User: The surface this binder covers is a mostly helical patch on a C-GCAxxG-C-C family protein from Bacteroidia. The binder is a 65-residue miniprotein.

Target sequence: MEIKRSEQAKETFASGFNCAQSVLSTYGKEYFKNEADALRMASGFGAGMSYRGEVCGAVTAALMVLGLKHGFDKLEDKDAFIEKSRTLIEQFEKENGSILCRKLLCVDVNTPDGLAEARENGLFRKTCPRYIESACNLLEDTL

Starting binder: NAAEERLRAFLRKVAEGFIRMDGFDSPTAREALRLIDEGRLDEAIELVEENHPGARRLAENVRAQ

Backbone model:
């Protein structure tokens, strides 16, 4: 029995990788020659782009995966891809209330106090798996 | 047995992952590691699930290979 990709992504996250690494390394297996390239590429997107609380790494990685499968390398195909991309973002926002890490965590990790709170209370490990699963499920519907 | 050893290794990896995510040797991670060392794997699974939603399913996948 094959393990769901959402579960593989959550396992990667559980071992300590960020949410973007978790999604990209899982869904990107057929596009990268080795997992390390996906992990390296996604390194900067955790905690809303390196702890700035901006766009959730699961969302940015989902867009990268969407690009790998359905992306355009001919300009006449641009509008079709952007429509898929926007739909994924809007669905994530509808399910979860925002695409921004600081909103999803309800703490601004781009401040010393907010980061300390997130770490001391385990907010990343308690919260982010839900958003990883949400992004993965949206990918399963779109790929 | 082999399934139990895989489960121990998985749970330890997750508990160590908590330390990386928390940024310190948190009480939660220490308690998880204690339960694992004592062989109380079902209790460790529940503690980890409370602190990382979905971990129970991951543990079951590890048992099943």
């Amino acid at each position: 029995m094959e393990i769901k990709r959402s579960e593989q992504a959550k396992e990667t996250f559980a071992s300590g990788f960020n949410c973007a690494q978790s999604v990209l390394s899982t869904y990107g297996k057929e596009y990268f020659k080795n997992e390390a390239d996906a992990l390296r590429m996604a390194s900067g997107f955790g905690a809303g782009m390196s702890y700035r609380g901006e766009v959730c790494g699961a969302v940015t990685a989902a867009l990268m995966v969407l690009g790998l499968k359905h992306g355009f390398d001919k300009l006449e195909d641009k509008d079709a891809f952007i429509e898929k991309s926007r739909t994924l973002i809007e669905q994530f926002e509808k399910e979860n209330g925002s695409i921004l890490c600081r909103k999803l965590l309800c703490v601004d990790v781009n401040t010393p106090d907010g980061l300390a709170e997130a770490r001391e209370n385990g907010l990343f490990r308690k919260t982010c798996p839900r958003y990883i699963e949400s992004a993965c499920n949206l990918l399963e519907d779109t790929l | 047995n082999a399934a139990e050893e895989r489960l121990r290794a998985f749970l330890r990896k997750v508990a160590e992952g908590f330390i990386r995510m928390d940024g310190f040797d948190s009480p939660t991670a220490r308690e998880a590691l204690r339960l694992i060392d004592e062989g109380r794997l079902d209790e460790a699974i529940e503690l980890v699930e409370e602190n990382h939603p979905g971990a129970r399913r991951l543990a079951e996948n590890v048992r099943a290979q």

How do they meet?

Reply: The patch has an acidic side, target E7 and E11, a nonpolar middle, target F13, A14 and P129, and a basic side, target R125 and K126. Binder R57 and K13 pair with the acids, binder M21 and H52 cover the middle, and binder F18, D22 and N51 gather around target R125. All structures and outcomes here are computed, so statements about binding describe predicted interface quality, untested by experiment.

User: Do the binder edits P53->V, G54->S and R57->N push affinity up or down?

Reply: Far down, by prediction. In the starting design, binder P53 rests against target K126, binder G54 grazes target K10, and binder R57 forms a salt bridge with target E7. The variant has no reliable placement, so its contacts are unknown. An altered loop shape or the missing positive charge could be responsible.

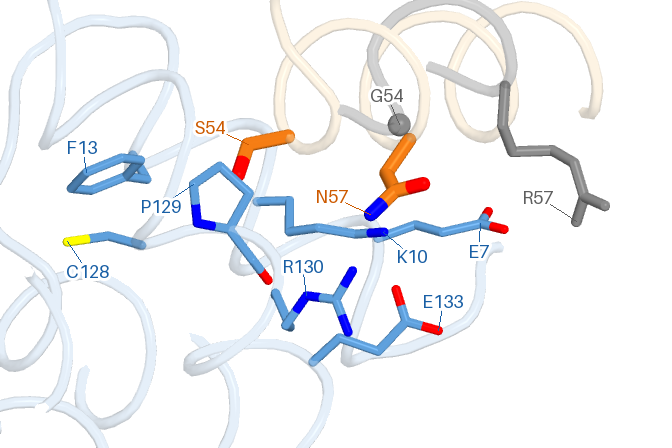
R57->N and G54->S are overlaid on the earlier pose near target E7 and K10, with old side chains gray, new ones orange and target residues blue. These views use one predicted model apiece and draw its polar contacts as dashes; the discussion ignores those that don't recur across predictions.

User: Would you expect V14->A, N51->Q and G54->S to help the binder engage the target?

Reply: No, they should hinder it severely. Binder V14 originally touches target A14, and binder N51 hydrogen-bonds to target R125. Shrinking one side chain, lengthening another and replacing a flexible glycine leaves no dependable bound structure, and the effects cannot be separated.

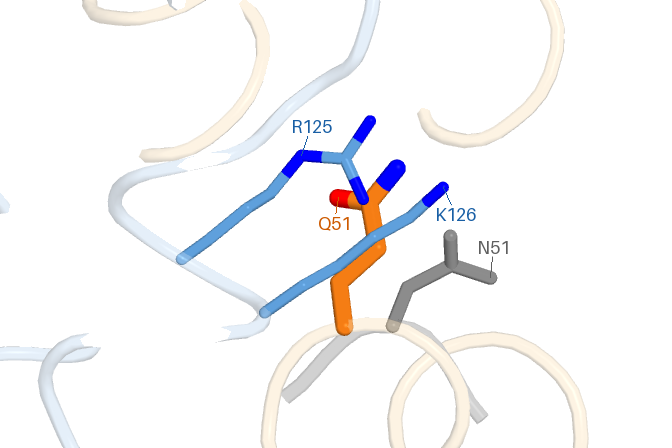
N51->Q is overlaid on the earlier pose beside target R125 and K126.

User: Does the variant with V14->I and N51->E bind less or more avidly than the current lead?

Reply: Much less avidly, as modelled. These positions normally meet target A14 and R125, respectively, but the variant cannot be placed with confidence. Glutamate looks chemically suited to arginine, so the old contacts offer no clear explanation. The starting design remains the current lead.

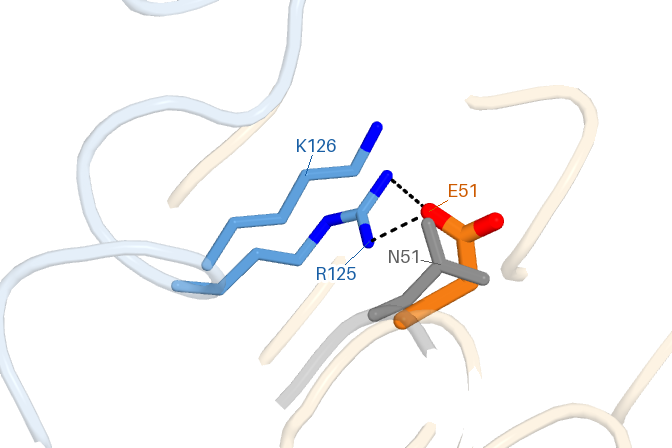
N51->E is shown with target R125 and K126.

User: Which way do N51->E and H52->M move affinity?

Reply: Sharply up, in the prediction. Binder E51 keeps the backbone hydrogen bond to target R125 and adds salt bridges to target R125 and K126. Binder M52 covers target A14 and P129, as histidine does, and also reaches target R125. Matched charges and a flexible nonpolar chain plausibly outweigh the losses: binder K13's bridge to target E11, and close contact from binder V14 and T28.

Neither edit earns the credit alone, though N51->E is evidently acceptable in this pairing. Both carry forward in the current lead.

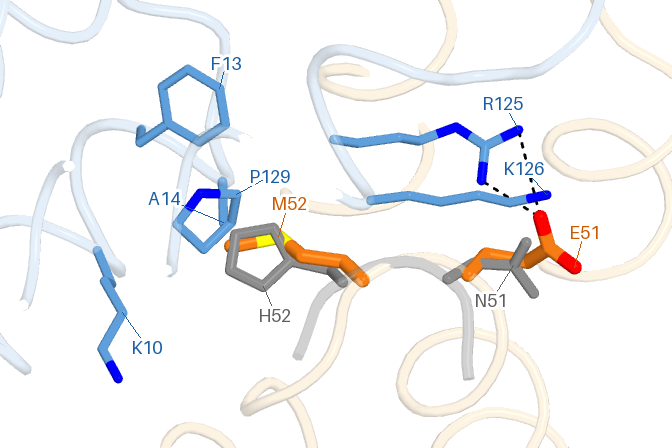
H52->M and N51->E are shown among target A14, R125, K126 and P129.

User: Should F24->E, T28->I and R57->E help engagement?

Reply: No, predicted engagement seems about unchanged. Binder E24 gives up phenylalanine's contact with target E120, binder position 28 still only brushes target R125, and binder E57 replaces a salt bridge to target E7 with a nearby like charge. Binder D22 gains contact with target R125, which might compensate. These edits are not kept.

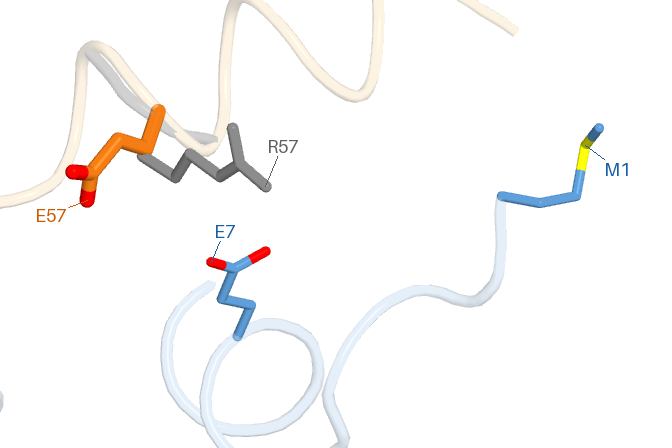
R57->E is shown near target M1 and E7.

User: With E51->D and R57->K, is binding less or more avid than in the current lead?

Reply: Less avid, by prediction. Binder D51 still pairs with target R125 but loses the backbone hydrogen bond and the bridge to target K126. Binder K57 touches target E7 without a salt bridge, and binder P53 loses contact with target K126. Both edits preserve charge while shortening the side chain, suggesting that reach matters too.

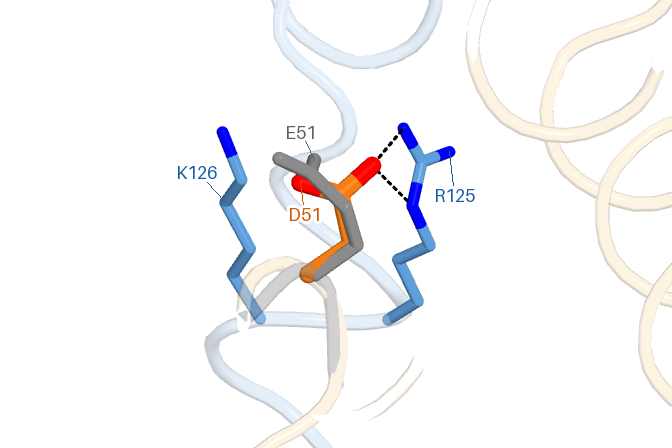
E51->D is shown beside target R125 and K126.

User: What is your view of F18->L, E51->L and M52->H: affinity up or down?

Reply: Predicted affinity falls steeply. In the current lead all three positions touch target R125, whereas the variant finds no trustworthy pose. Leucine cannot reproduce binder E51's salt bridges, a likely cost, although the lost aromatic ring and restored histidine may contribute.

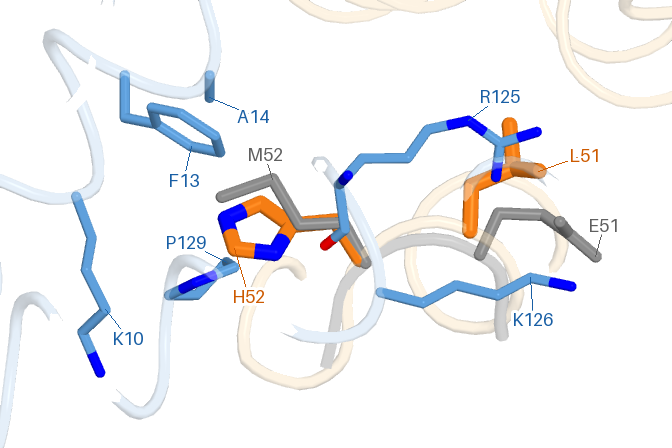
M52->H and E51->L are overlaid on the earlier pose near target A14, R125, K126 and P129.

User: Would G17->R, F24->S and P53->R help the binder engage?

Reply: No, they should be a major hindrance. Binder G17 lies just against target A14, S15 and G16, where arginine may not fit. Binder F24 and P53 meet target E120 and K126, respectively, and an arginine near that lysine could be repelled. These are inferences, since the variant's placement is uncertain.

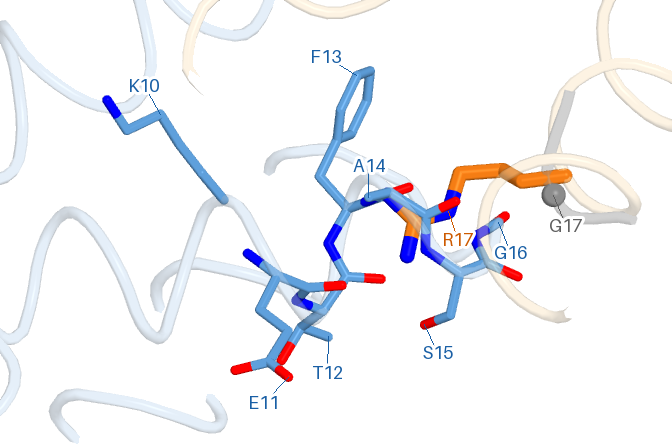
G17->R is overlaid on the earlier pose beside target A14, S15 and G16.

User: Does the F18->Y, M52->G and N61->E variant bind less or more avidly?

Reply: Far less avidly, as computed, with no convincing pose. Binder F18 normally leans on target R125, and tyrosine adds a hydroxyl there. Glycine removes the binder side chain covering target A14 and P129, while binder position 61 turns acidic where it otherwise hydrogen-bonds to acidic target E7. Any of these could hurt.

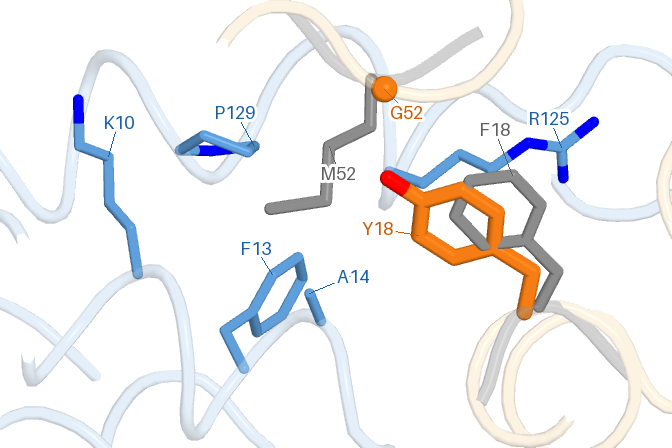
M52->G and F18->Y are shown with target F13, A14, R125 and P129.

User: Do M52->V and L58->Y raise or lower affinity?

Reply: They are predicted to lower it greatly. Binder M52 spans target A14, R125 and P129, and binder L58 nestles against target E7, K10 and E11. Branched valine may be too short and tyrosine too bulky, but no reliable complex emerges to confirm either idea.

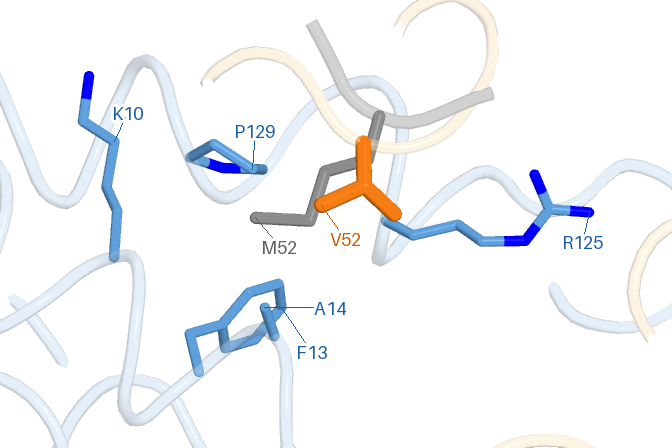
M52->V is overlaid on the earlier pose among target A14, R125 and P129.

User: Do you expect T28->V, L33->F and I45->V to aid engagement?

Reply: Yes, they should help. Binder position 28 only skims target R125 before and after, and binder positions 33 and 45 make no lasting target contact, so direct contacts do not explain the gain. Elsewhere, binder K13 regains its bridge to target E11 and binder D22 settles against target R125, perhaps through adjusted packing within the binder. All three edits join the current lead.

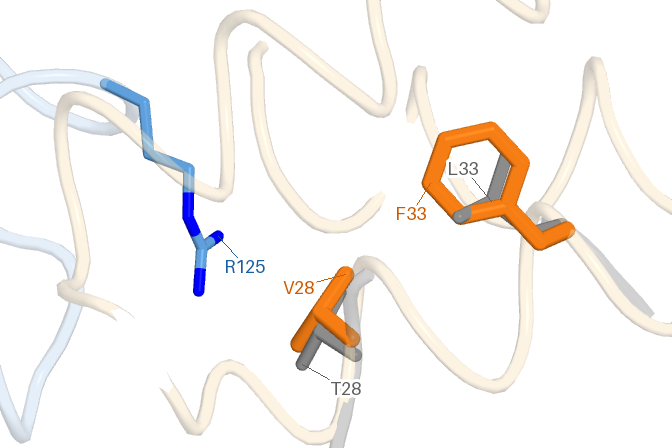
T28->V and L33->F are shown with target R125.

User: Is a variant with V14->I, V45->I and R57->E less or more avid than that lead?

Reply: Less avid, in the model. Binder I14 makes fuller contact with target A14 than valine does, and the restored binder I45 stays off the interface. Binder E57 trades the salt bridge with target E7 for a like-charge encounter. Repulsion may contribute, but R57->E also appears in an earlier neutral variant, so either its cost depends on context or the other edits matter.

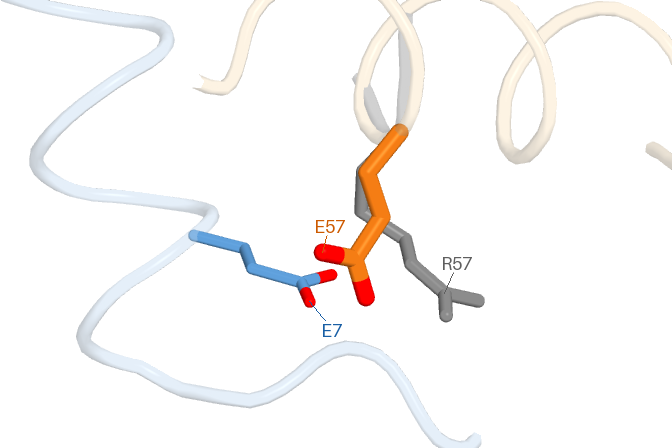
R57->E is shown beside target E7.

User: Up or down for affinity with K13->W, F18->E and M52->W?

Reply: Down by a wide predicted margin. The edits remove binder K13's charge pairing with target E11, take binder F18's ring away from target R125, and put a rigid bulky group where binder M52 covers the middle. No credible pose remains to show which matters most.

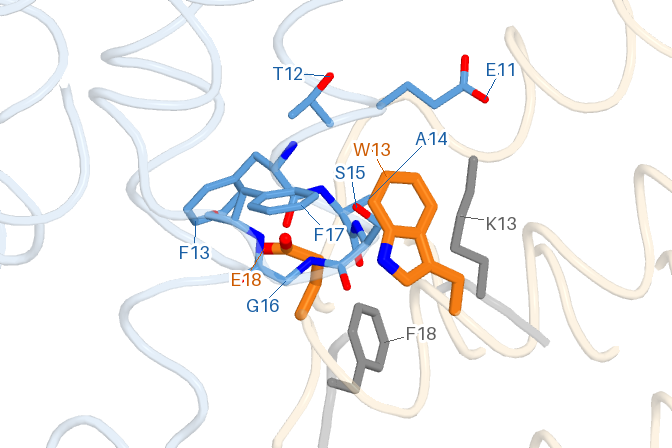
K13->W and F18->E are overlaid on the earlier pose near target E11, A14 and S15.

User: Would M21->E and E51->Q improve engagement?

Reply: No, they should impair it badly. Binder E21 gains a salt bridge to target R125 and touches target F124, but abandons methionine's contacts with target F13 and A14. Neutral binder Q51 hydrogen-bonds to target R125 without glutamate's salt bridges, and binder K13 loses its bridge to target E11. Relocating the acid apparently cannot replace the earlier arrangement of charge and nonpolar cover.

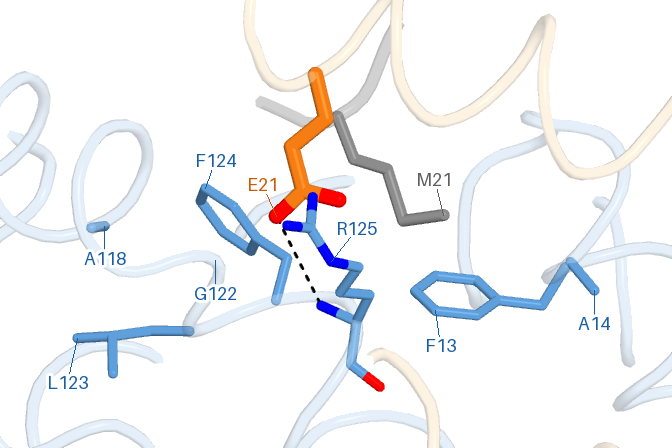
M21->E is shown among target F13, A14, F124 and R125.

User: Do V14->I, M52->W and L58->F make binding less or more avid?

Reply: Much less avid, according to the prediction. Binder V14 and M52 lie by target A14, and binder L58 sits against target E7, K10 and E11. Every replacement is larger, so crowding is plausible, though the variant has no well-defined pose to inspect.

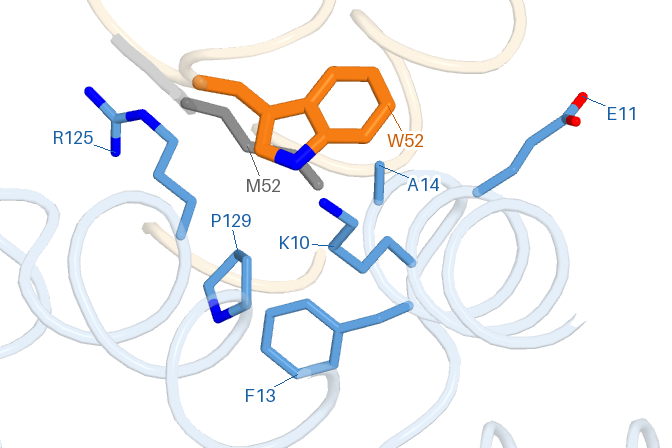
M52->W is shown with target K10, A14, R125 and P129.

User: In which direction do F10->M and N61->Y push affinity?

Reply: Strongly downward, as modelled. Binder M10 only grazes target E11, where phenylalanine makes firm contact. Binder Y61 touches target M1, I3 and E7 but lacks asparagine's hydrogen bond to that glutamate. Binder K13 also loses its bridge to target E11, and binder L58 its contact with target K10. Tyrosine's wider reach seems not to offset a loosened acidic side.

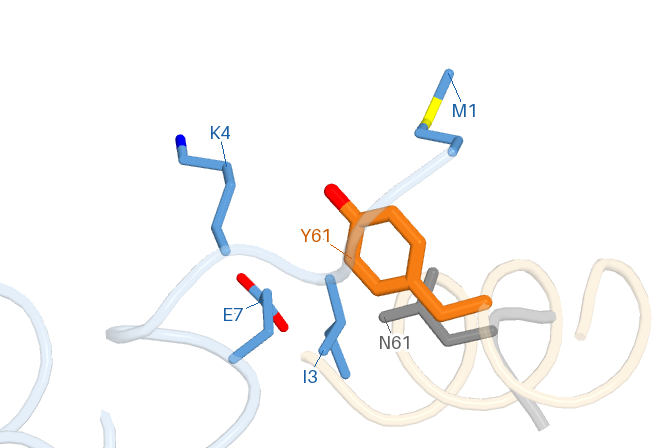
N61->Y is shown near target M1, I3 and E7.

User: Are R20->E, D22->M and E51->K likely to help engagement?

Reply: No, they should set it far back. Binder R20 donates a hydrogen bond to the backbone of target S15, which charged glutamate cannot do. Binder D22 and E51 both pair with target R125, and the edits remove one charge and reverse the other. That mismatch could explain why no dependable complex is predicted.

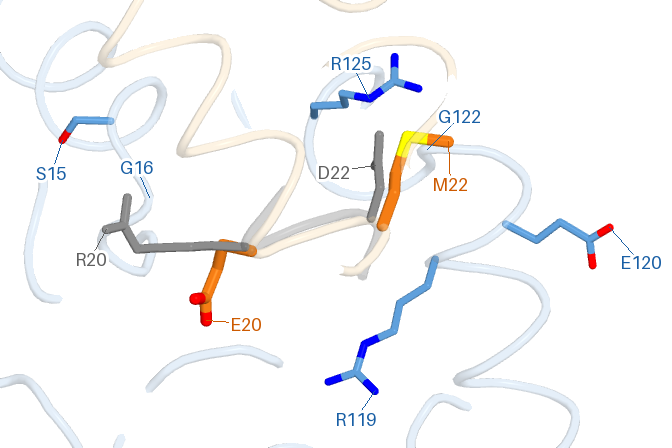
R20->E and D22->M are overlaid on the earlier pose near target S15, G16 and R125.

User: Does the F10->H and P53->W variant bind less or more avidly than the current lead?

Reply: Far less avidly, by prediction. Binder W53 keeps proline's contact with target K126, extends to target P129, R130 and E133, and forms a backbone hydrogen bond with target R125. However, binder H10 scarcely reaches target E11, binder E51 sits less snugly against target R125, and binder K13 and N61 lose their polar links to target E11 and E7. The local gains seem to come with disruption across the interface.

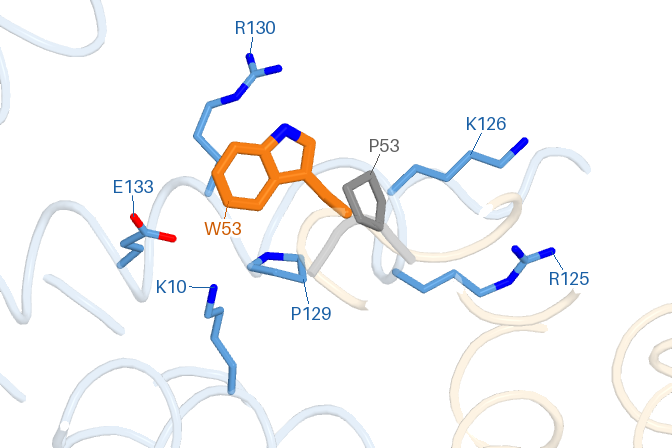
P53->W is shown with target R125, K126, P129, R130 and E133.

User: Which design comes out best overall?

Reply: The one carrying T28->V, L33->F, I45->V, N51->E and H52->M. It is predicted to bind far better than the start, with a confidently modelled interface.

Final binder: NAAEERLRAFLRKVAEGFIRMDGFDSPVAREAFRLIDEGRLDEAVELVEEEMPGARRLAENVRAQ

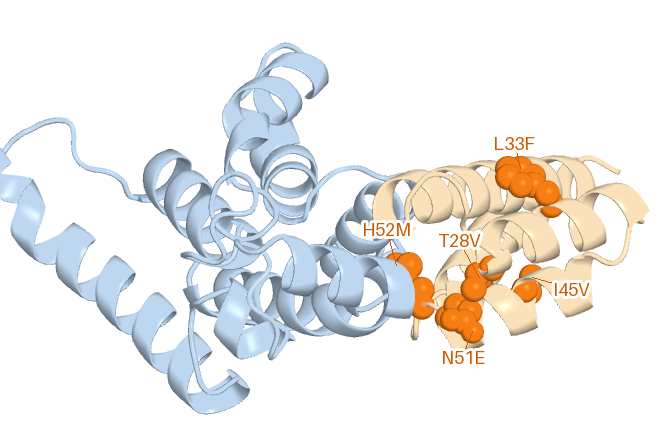
The whole final complex is shown with the target pale blue, the binder pale orange and side chains that differ from the start as orange spheres.

User: What does this target want from a binder?

Reply: The predictions favor acids facing target R125 and K126: aspartate at binder position 22 and glutamate, with its longer reach, at 51, supported by binder F18 and P53. Over target F13, A14 and P129, they favor flexible nonpolar side chains, as in binder M21 and M52.

Along target E7 and E11, the favored design uses binder F10 and L58 for packing, K13 and R57 for salt bridges, and N61 for a hydrogen bond, although the case for R57 is mixed. Binder R20 holds the backbone of target S15. Nonpolar edits with little or no target contact can also help.

The predictions disfavor variants that remove or shorten the acid at binder position 51, replace either methionine, or add bulk at binder positions 17, 53, 58 or 61. Because every variant combines edits, these preferences describe combinations more firmly than any single residue.